The target was the CBM20 domain of cyclomaltodextrin glucanotransferase from Niallia circulans.

Target sequence (residues unprefixed): VLSGDQVSVRFVVNNATTALGQNVYLTGSVSELGNWDPAKAIGPMYNQVVYQYPNWYYDVSVPAGKTIEFKFLKKQGSTVTWEGGSNHTFTAPSSGTATINVNWQP

Starting antibody Fv (heavy chain H: and light chain L:, each numbered sequentially): VH: QVQLVQSGAEVKKPGASVKVSCKASGYTFTNYYLNWMRQAPGQGLEWMGWIIVQDRKIKYADKFQGRVTFTLDTSISTAYMELSRLRSDDTAVYYCARGAQNQFISVYWGQGTLVTVSS VL: DVVMTQSPLSLPVTLGQPASISCRSSQSLVNKGGISFLHWYLQKPGQSPQLLIYKASDRFSGVPDRFSGSGSGTDFTLKISRVEAEDVGVYYCMQTLNETQTFGQGTKLEIK

In silico complex, binder last:
Amino acid sequence: VLSGDQVSVRFVVNNATTALGQNVYLTGSVSELGNWDPAKAIGPMYNQVVYQYPNWYYDVSVPAGKTIEFKFLKKQGSTVTWEGGSNHTFTAPSSGTATINVNWQP
Amino acid sequence: QVQLVQSGAEVKKPGASVKVSCKASGYTFTNYYLNWMRQAPGQGLEWMGWIIVQDRKIKYADKFQGRVTFTLDTSISTAYMELSRLRSDDTAVYYCARGAQNQFISVYWGQGTLVTVSS
Amino acid sequence: DVVMTQSPLSLPVTLGQPASISCRSSQSLVNKGGISFLHWYLQKPGQSPQLLIYKASDRFSGVPDRFSGSGSGTDFTLKISRVEAEDVGVYYCMQTLNETQTFGQGTKLEIK
């Protein structure tokens, strides 16, 4: 059991190509994802072992049962590039773990 | 400018340990991987392992597993590589290099540290 | 581990002539997305290695366009269209596909 009523979620974004030195980060509607603040976004995300570039992953503890909106962004130096399209949405499970697998939206 | 500045040359006897430092500047230390490599005189490059500074996850090359230790002091943006139970064939120039977060590609290399192991 | 094999190991070249270096891996370095985890370095005499080509064919910033990389799967090639005196050194291919990294043996390029 994670701290409080939290569950571990693996966030996976596919096909997120980057320049050398540019990395993918995750943010969203809960404080565990930085409350949409790019400076507090989760990352840099990983792109080796379990998932390989141009796919990126990161495990985050989020509130159980909570419906969460999230989006990815790319950072290089001070430059931030947001994922396009609509926010991703999911509802975290009440217990156990989950994996959320989405594609980078240009 | 991104810089990796390594500690000076060392001479060691077989059986001893050596600890090489790598001080980083010009970037946010916790945002990137560090790789360690070595190169024996007249030989090719050999990868020793990497460390992900953010979460301290480490991978050692199998050849060095059990003899090498990577550590960090993030307060001074410095990484360390310690190699124990030294043998004469550990004589080499040791390098740290910053790996790209998205592919572990070493782009910025330290100047190298010569470690000589002799009786 | 992935084994990287370079050829030739020694490459004497006349100034102004082309040069070609081969790198072969024991397993495919290309993922499902078509990304090649194969990179090329040059180590000039007395210097630390420097990145030339990453992802098989992408030139690193500041690298002259006479350097080009190609290949896929297990067979990769670095080409220099016209060798200059500053190109002298040892060239390494290197893979980053999985958790481990492997360098080729190196190819020493010399002006004859």

However plausible, the structures and binding effects described here were predicted, not measured.

## Mutant 1

The edits were D to W at position H:55, F to L at H:104 and N to H at L:98. Predicted binding was essentially unchanged, so the starting design remained the incumbent. H:W55 lay against Y46 and Y57 but gave up the aspartate's hydrogen bond to Y46. H:L104 added a backbone bond to Q48, while some packing on L20 and Y53 disappeared. Gains and losses may have cancelled.

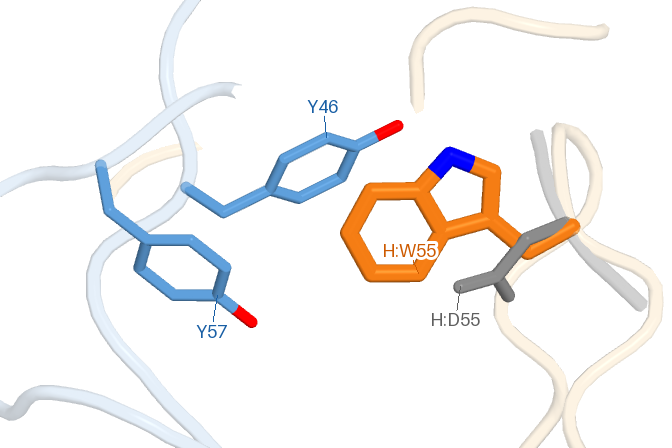
D to W at H:55 beside Y46 and Y57, with the old side chain gray, the new one orange and target residues blue. Each close-up shows one of several predicted models, with close polar atoms joined by dashes; the text counts only contacts that most of the models share.

## Mutant 2

W to F at position H:50, N to L at H:102 and E to V at L:99 left predicted binding about level, and were not kept. H:N102 had hydrogen-bonded to T18, A19, N23 and N47, whereas leucine only rested against Y53. New contacts elsewhere, with Y25 and Y46, perhaps compensated.

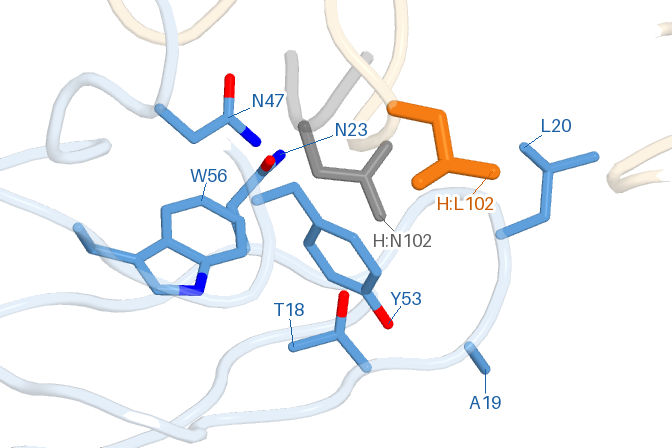
N to L at H:102 among T18, A19, N23 and Y53.

## Mutant 3

Q to Y at position H:103, V to F at H:107 and E to M at L:99 probably made binding less likely, by the model. The old residues had touched Y53, L20 and V49, respectively. The mutant could not be placed reliably, so contacts offered no explanation.

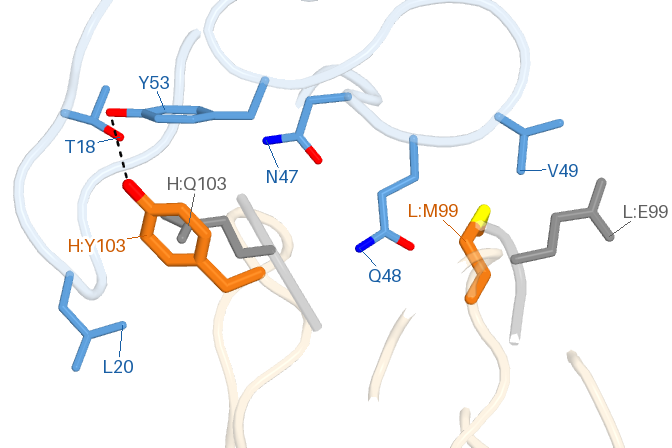
Q to Y at H:103 and E to M at L:99, with L20, V49 and Y53.

## Mutant 4

N to D at position H:31, Q to R at H:54 and Q to Y at H:103 were predicted to improve binding, and this mutant became the incumbent. Where asparagine had only grazed the target, H:D31 settled against Y25 and formed a salt bridge with K75. H:Y103 spanned L20 and Y53 and hydrogen-bonded to the latter, as suits a ring with a polar tip. H:R54 traded a bond to Y58 for one to the G43 backbone, though its positive charge sat near that of K75. No single edit could be credited.

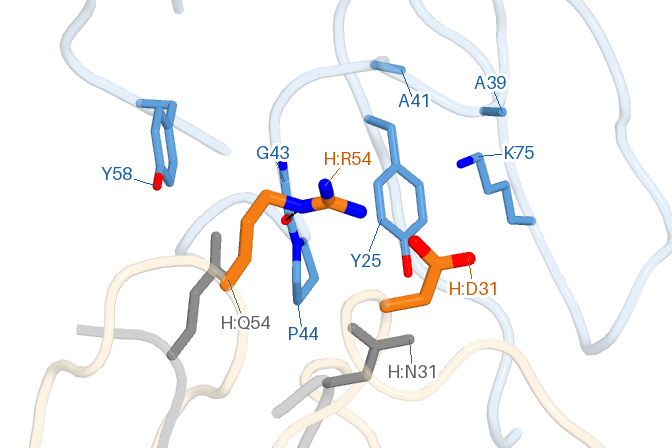
Q to R at H:54 and N to D at H:31, with Y25, G43, Y58 and K75.

## Mutant 5

With L to I at position H:34, Q to N at H:101 and G to N at L:33, the design was far more likely to bind, by the model. All three edits were carried forward. Glycine had made no lasting contact, but L:N33 bonded to the backbone of Q52 and Y53 and leaned on P54. H:N101 kept most of glutamine's contacts, and H:I34 stayed off the target. The new light-chain bonds were a plausible cause, though never tested alone.

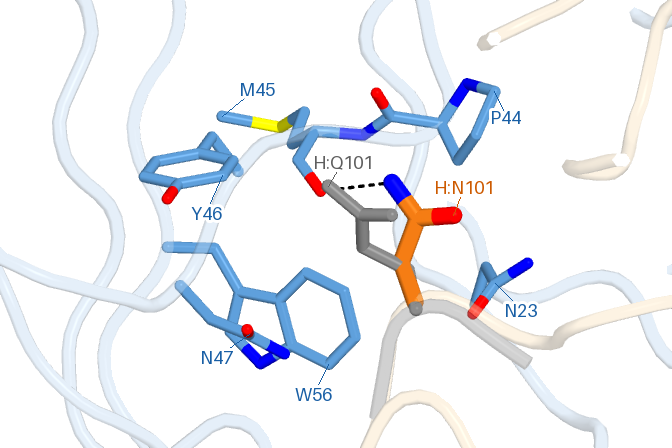
Q to N at H:101 near N23, P44, M45 and W56.

## Mutant 6

D to Y at position H:31, R to Y at H:54 and F to Q at H:104 were predicted to impair binding severely. The edits removed the charge paired with K75 and the ring lying on Q48, but without a dependable pose the cause stayed uncertain.

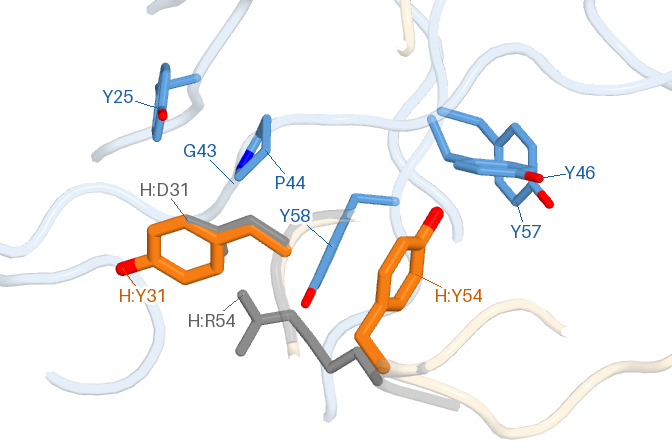
R to Y at H:54 and D to Y at H:31, with Y25, G43 and Y58.

## Mutant 7

R to Q at position H:54, A to P at H:100 and N to T at L:98 made binding much less likely, by the model. All three new residues made contacts, and the like-charge pairing with K75 was gone. H:N102 lost its packing with Y53 and L:E99 its bond to Q48, but these losses hardly explained so large a drop.

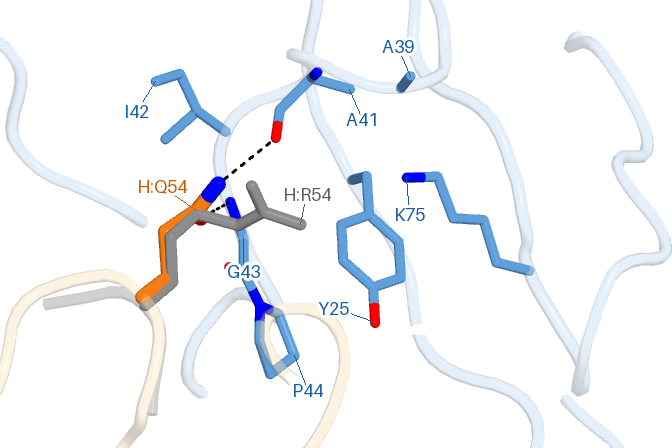
R to Q at H:54 near A41, I42, G43 and K75.

## Mutant 8

N to Q at position H:101 and E to Y at L:99 made little difference to predicted binding, and the incumbent stayed. H:Q101 regained W56, while L:Y99 held Q48 and V49 and also reached Y46 and Y57. Extra contacts brought no evident benefit.

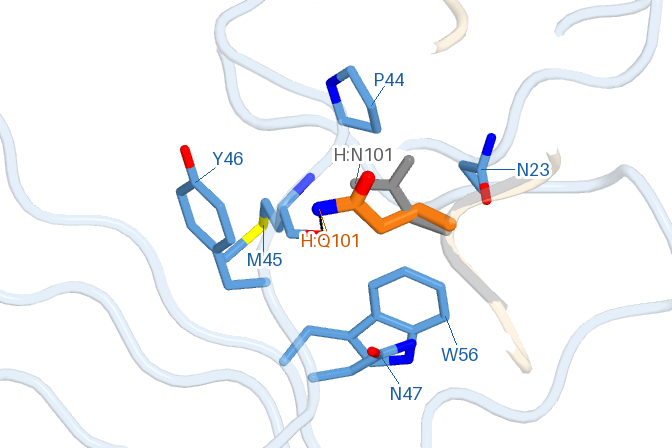
N to Q at H:101 beside N23, P44 and W56.

## Mutant 9

D to E at position H:55, N to Q at H:101 and F to G at H:104 were predicted to impair binding greatly. The longer acid lost the bond to Y58 and approached the negative D59, while glycine left Q48 nearly uncovered. H:D31 also lost its salt bridge. Since mutant 8 had tolerated H:Q101, the other edits seemed likelier causes.

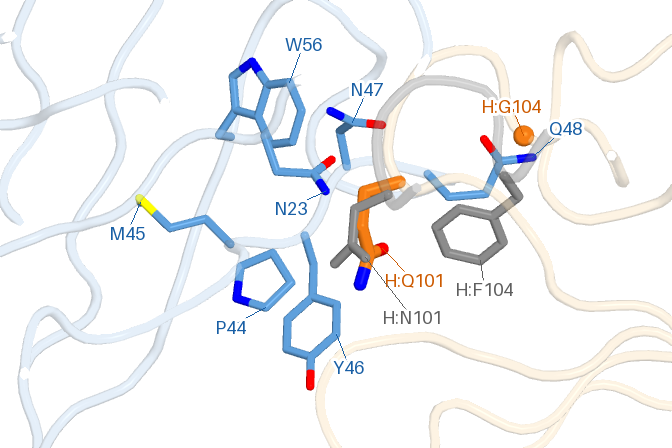
N to Q at H:101 and F to G at H:104, with N23, P44 and Q48.

## Mutant 10

After Y to F at position H:103, F to R at H:104 and E to T at L:99, the design was less likely to bind, by the model. H:F103 kept its packing but lacked the hydroxyl for bonding to Y53, and L:T99 only brushed Q48 and V49. The K75 salt bridge went too. New bonds from H:R104 to N47 and Q48 apparently fell short of compensating.

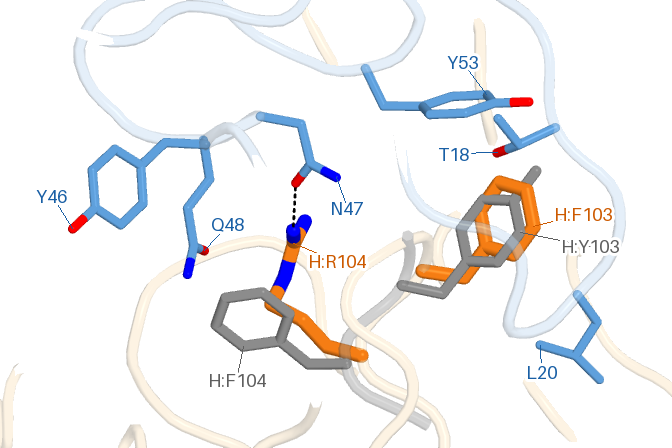
Y to F at H:103 and F to R at H:104, with L20, Q48 and Y53.

## Mutant 11

D to I at position H:55, N to T at L:98 and E to T at L:99 were predicted to impair binding sharply. Isoleucine could not replace aspartate's bond to Y58, and neither threonine held the target. The binder shifted and H:D31 lost its hold on Y25 and K75, suggesting a disturbance well beyond the edited sites.

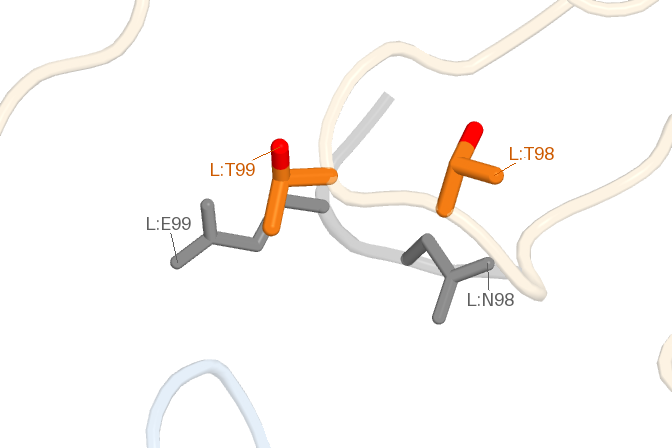
E to T at L:99 and N to T at L:98, with no target residue near enough to draw.

## Mutant 12

Y to L at position H:32, N to F at H:102 and L to S at L:97 left the design far less likely to bind, by the model. H:L32 lost tyrosine's bonds to the G21 and G77 backbone. H:F102 replaced hydrogen bonds to T18, A19, G21 and N23 with nonpolar contact, and the K75 salt bridge disappeared. The combined polar losses may have been too great.

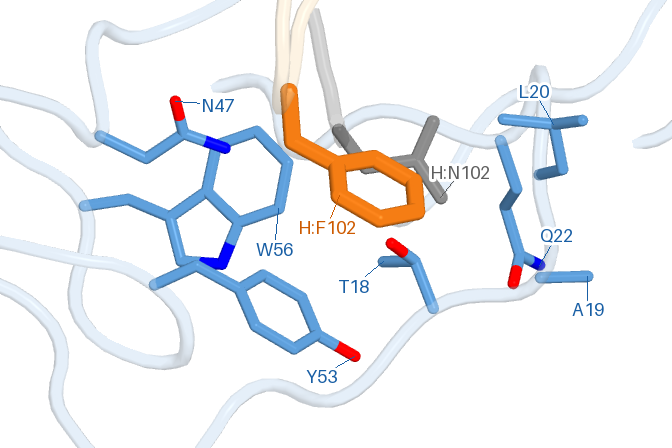
N to F at H:102 among A19, L20, Y53 and W56.

## Mutant 13

N to Q at position H:101 and E to S at L:99 were predicted, with some doubt, to impair binding. Serine bonded to Q48 but no longer covered V49. Mutant 8 differed only in having tyrosine there, which suggested that L:99 benefited from a longer reach.

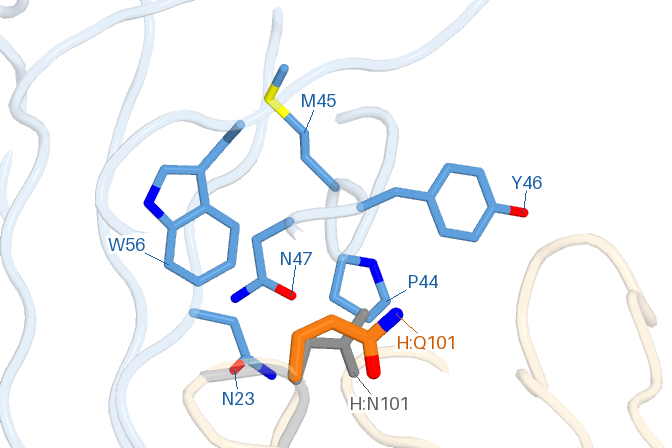
N to Q at H:101 with N23, M45, N47 and W56.

## Mutant 14

The edits D to F at position H:31, I to N at H:105 and E to M at L:99 made binding much less likely, by the model. H:F31 still lay against Y25 but offered K75 no opposite charge. H:N105 largely gave up L20, and L:M99 lost V49. Both charge pairing and hydrophobic cover may have mattered.

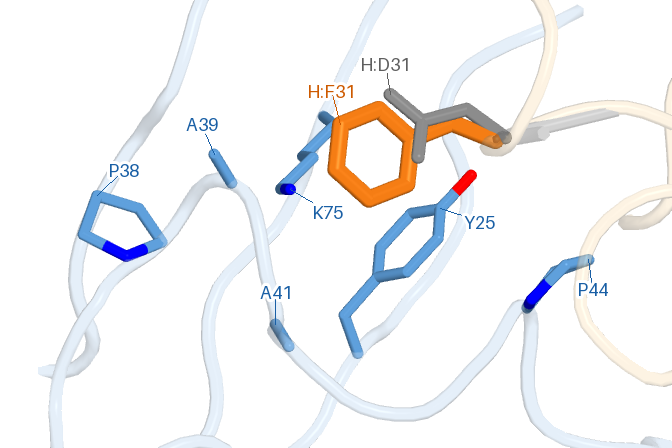
D to F at H:31 near Y25, A39 and K75.

## Mutant 15

I to T at position H:58, N to T at L:98 and E to T at L:99 were predicted to impair binding. H:58 had no lasting contact before or after. Threonine at L:99 again scarcely reached Q48 and V49, and the K75 salt bridge was again lost, either of which could have contributed.

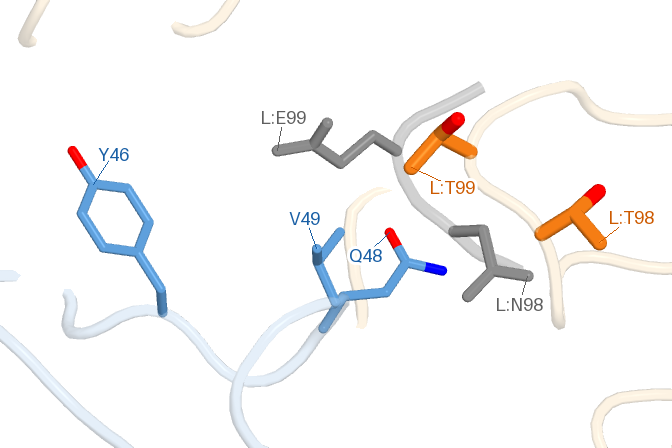
E to T at L:99 and N to T at L:98, with Y46, Q48 and V49.

## Mutant 16

With A to Q at position H:100, N to F at H:102 and F to L at L:37, binding was less likely, by the model. H:Q100 reached L20, but H:F102 kept only the contact with Y53. The binder moved and lost its bonds to K75 and G77, perhaps to accommodate the bulkier loop.

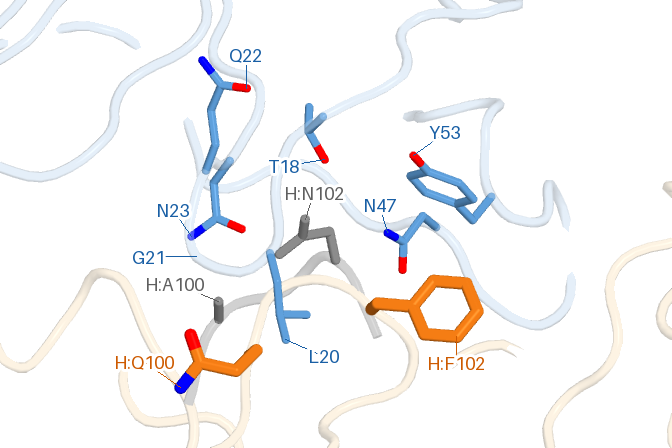
N to F at H:102 and A to Q at H:100, with T18, L20 and Y53.

## Mutant 17

A to S at position H:100 and N to T at H:101 were predicted to improve binding, giving a new incumbent. Alanine had merely skimmed G21, whereas serine bonded to its backbone. H:T101 gave up the bond to M45 but kept its backbone bonds to N23 and N47 and bonded further to N23. Small hydroxyl side chains seemed to fit here, although their separate effects were unknown.

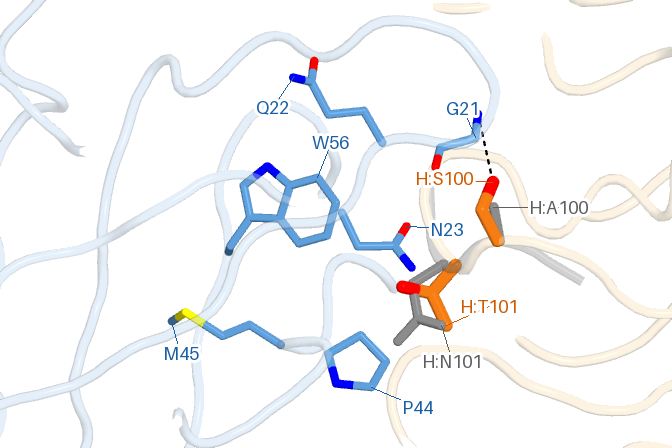
N to T at H:101 and A to S at H:100, with G21, N23 and P44.

## Mutant 18

D to I at position H:31, N to S at H:102 and N to T at L:31 were predicted to impair binding heavily. The old residues had bonded to partners including K75, T18 and Y53, respectively. No trustworthy pose emerged to show which contacts survived.

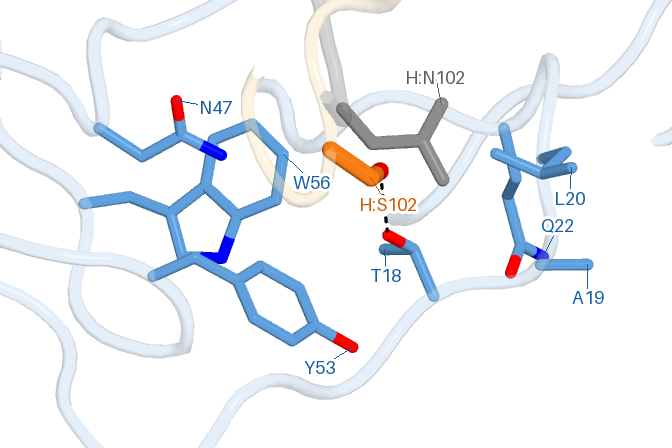
N to S at H:102 with T18, A19, Y53 and W56.

## Mutant 19

D to W at position H:55 and K to S at L:32 made the design less likely to bind, by the model. Tryptophan spread over P44, M45, Y46 and Y58 but lost the hydrogen bond to Y46, while L:S32 exchanged packing against Q52 for another bond. The K75 salt bridge broke, possibly outweighing the broader contact.

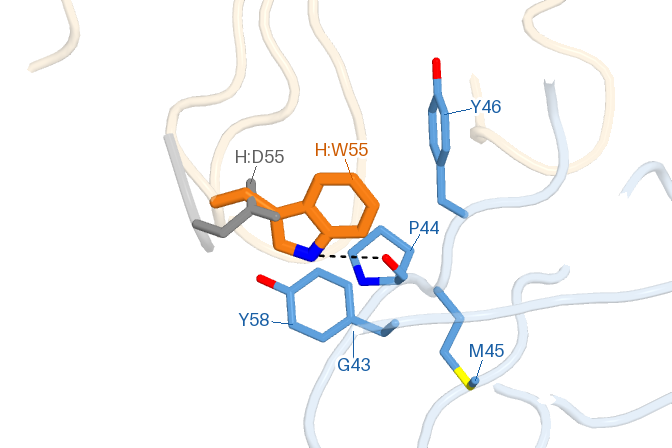
D to W at H:55 against P44, M45, Y46 and Y58.

## What the predictions favored

Mutant 17 was the best design, carrying the edits of mutants 4 and 5 with H:101 changed again and H:S100 added. Its interface was confidently modelled, and it was predicted to be far more likely to bind than the start.

Final sequences: VH: QVQLVQSGAEVKKPGASVKVSCKASGYTFTDYYINWMRQAPGQGLEWMGWIIVRDRKIKYADKFQGRVTFTLDTSISTAYMELSRLRSDDTAVYYCARGSTNYFISVYWGQGTLVTVSS VL: DVVMTQSPLSLPVTLGQPASISCRSSQSLVNKNGISFLHWYLQKPGQSPQLLIYKASDRFSGVPDRFSGSGSGTDFTLKISRVEAEDVGVYYCMQTLNETQTFGQGTKLEIK

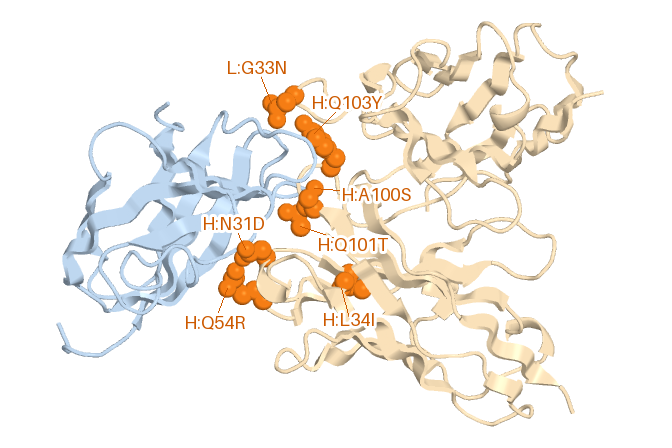
The final complex, with the target pale blue, the binder pale orange and side chains that differ from the start as orange spheres.

The predictions favored a third heavy-chain loop that began small and polar, with H:S100, H:T101 and H:N102 bonding to T18, A19, G21, N23 and N47. Larger side chains followed, with H:Y103, H:F104 and H:I105 covering Y53, Q48 and L20. Around this loop, they favored an acid at H:31 facing K75, tyrosine at H:32 bonding to G21 and G77, and a short acid at H:55 bonding to Y46 and Y58. In the light chain, they favored asparagines at L:31 and L:33 along the backbone of Q52 and Y53, and glutamate or tyrosine at L:99 reaching Q48 and V49.

Designs that lost the K75 salt bridge consistently fared worse in the predictions, as did those with threonine at L:99 or phenylalanine at H:102, and tryptophan at H:55 brought no gain. Because edits came in groups, these preferences remained inferences, but trading polar bonds for bulk was not rewarded.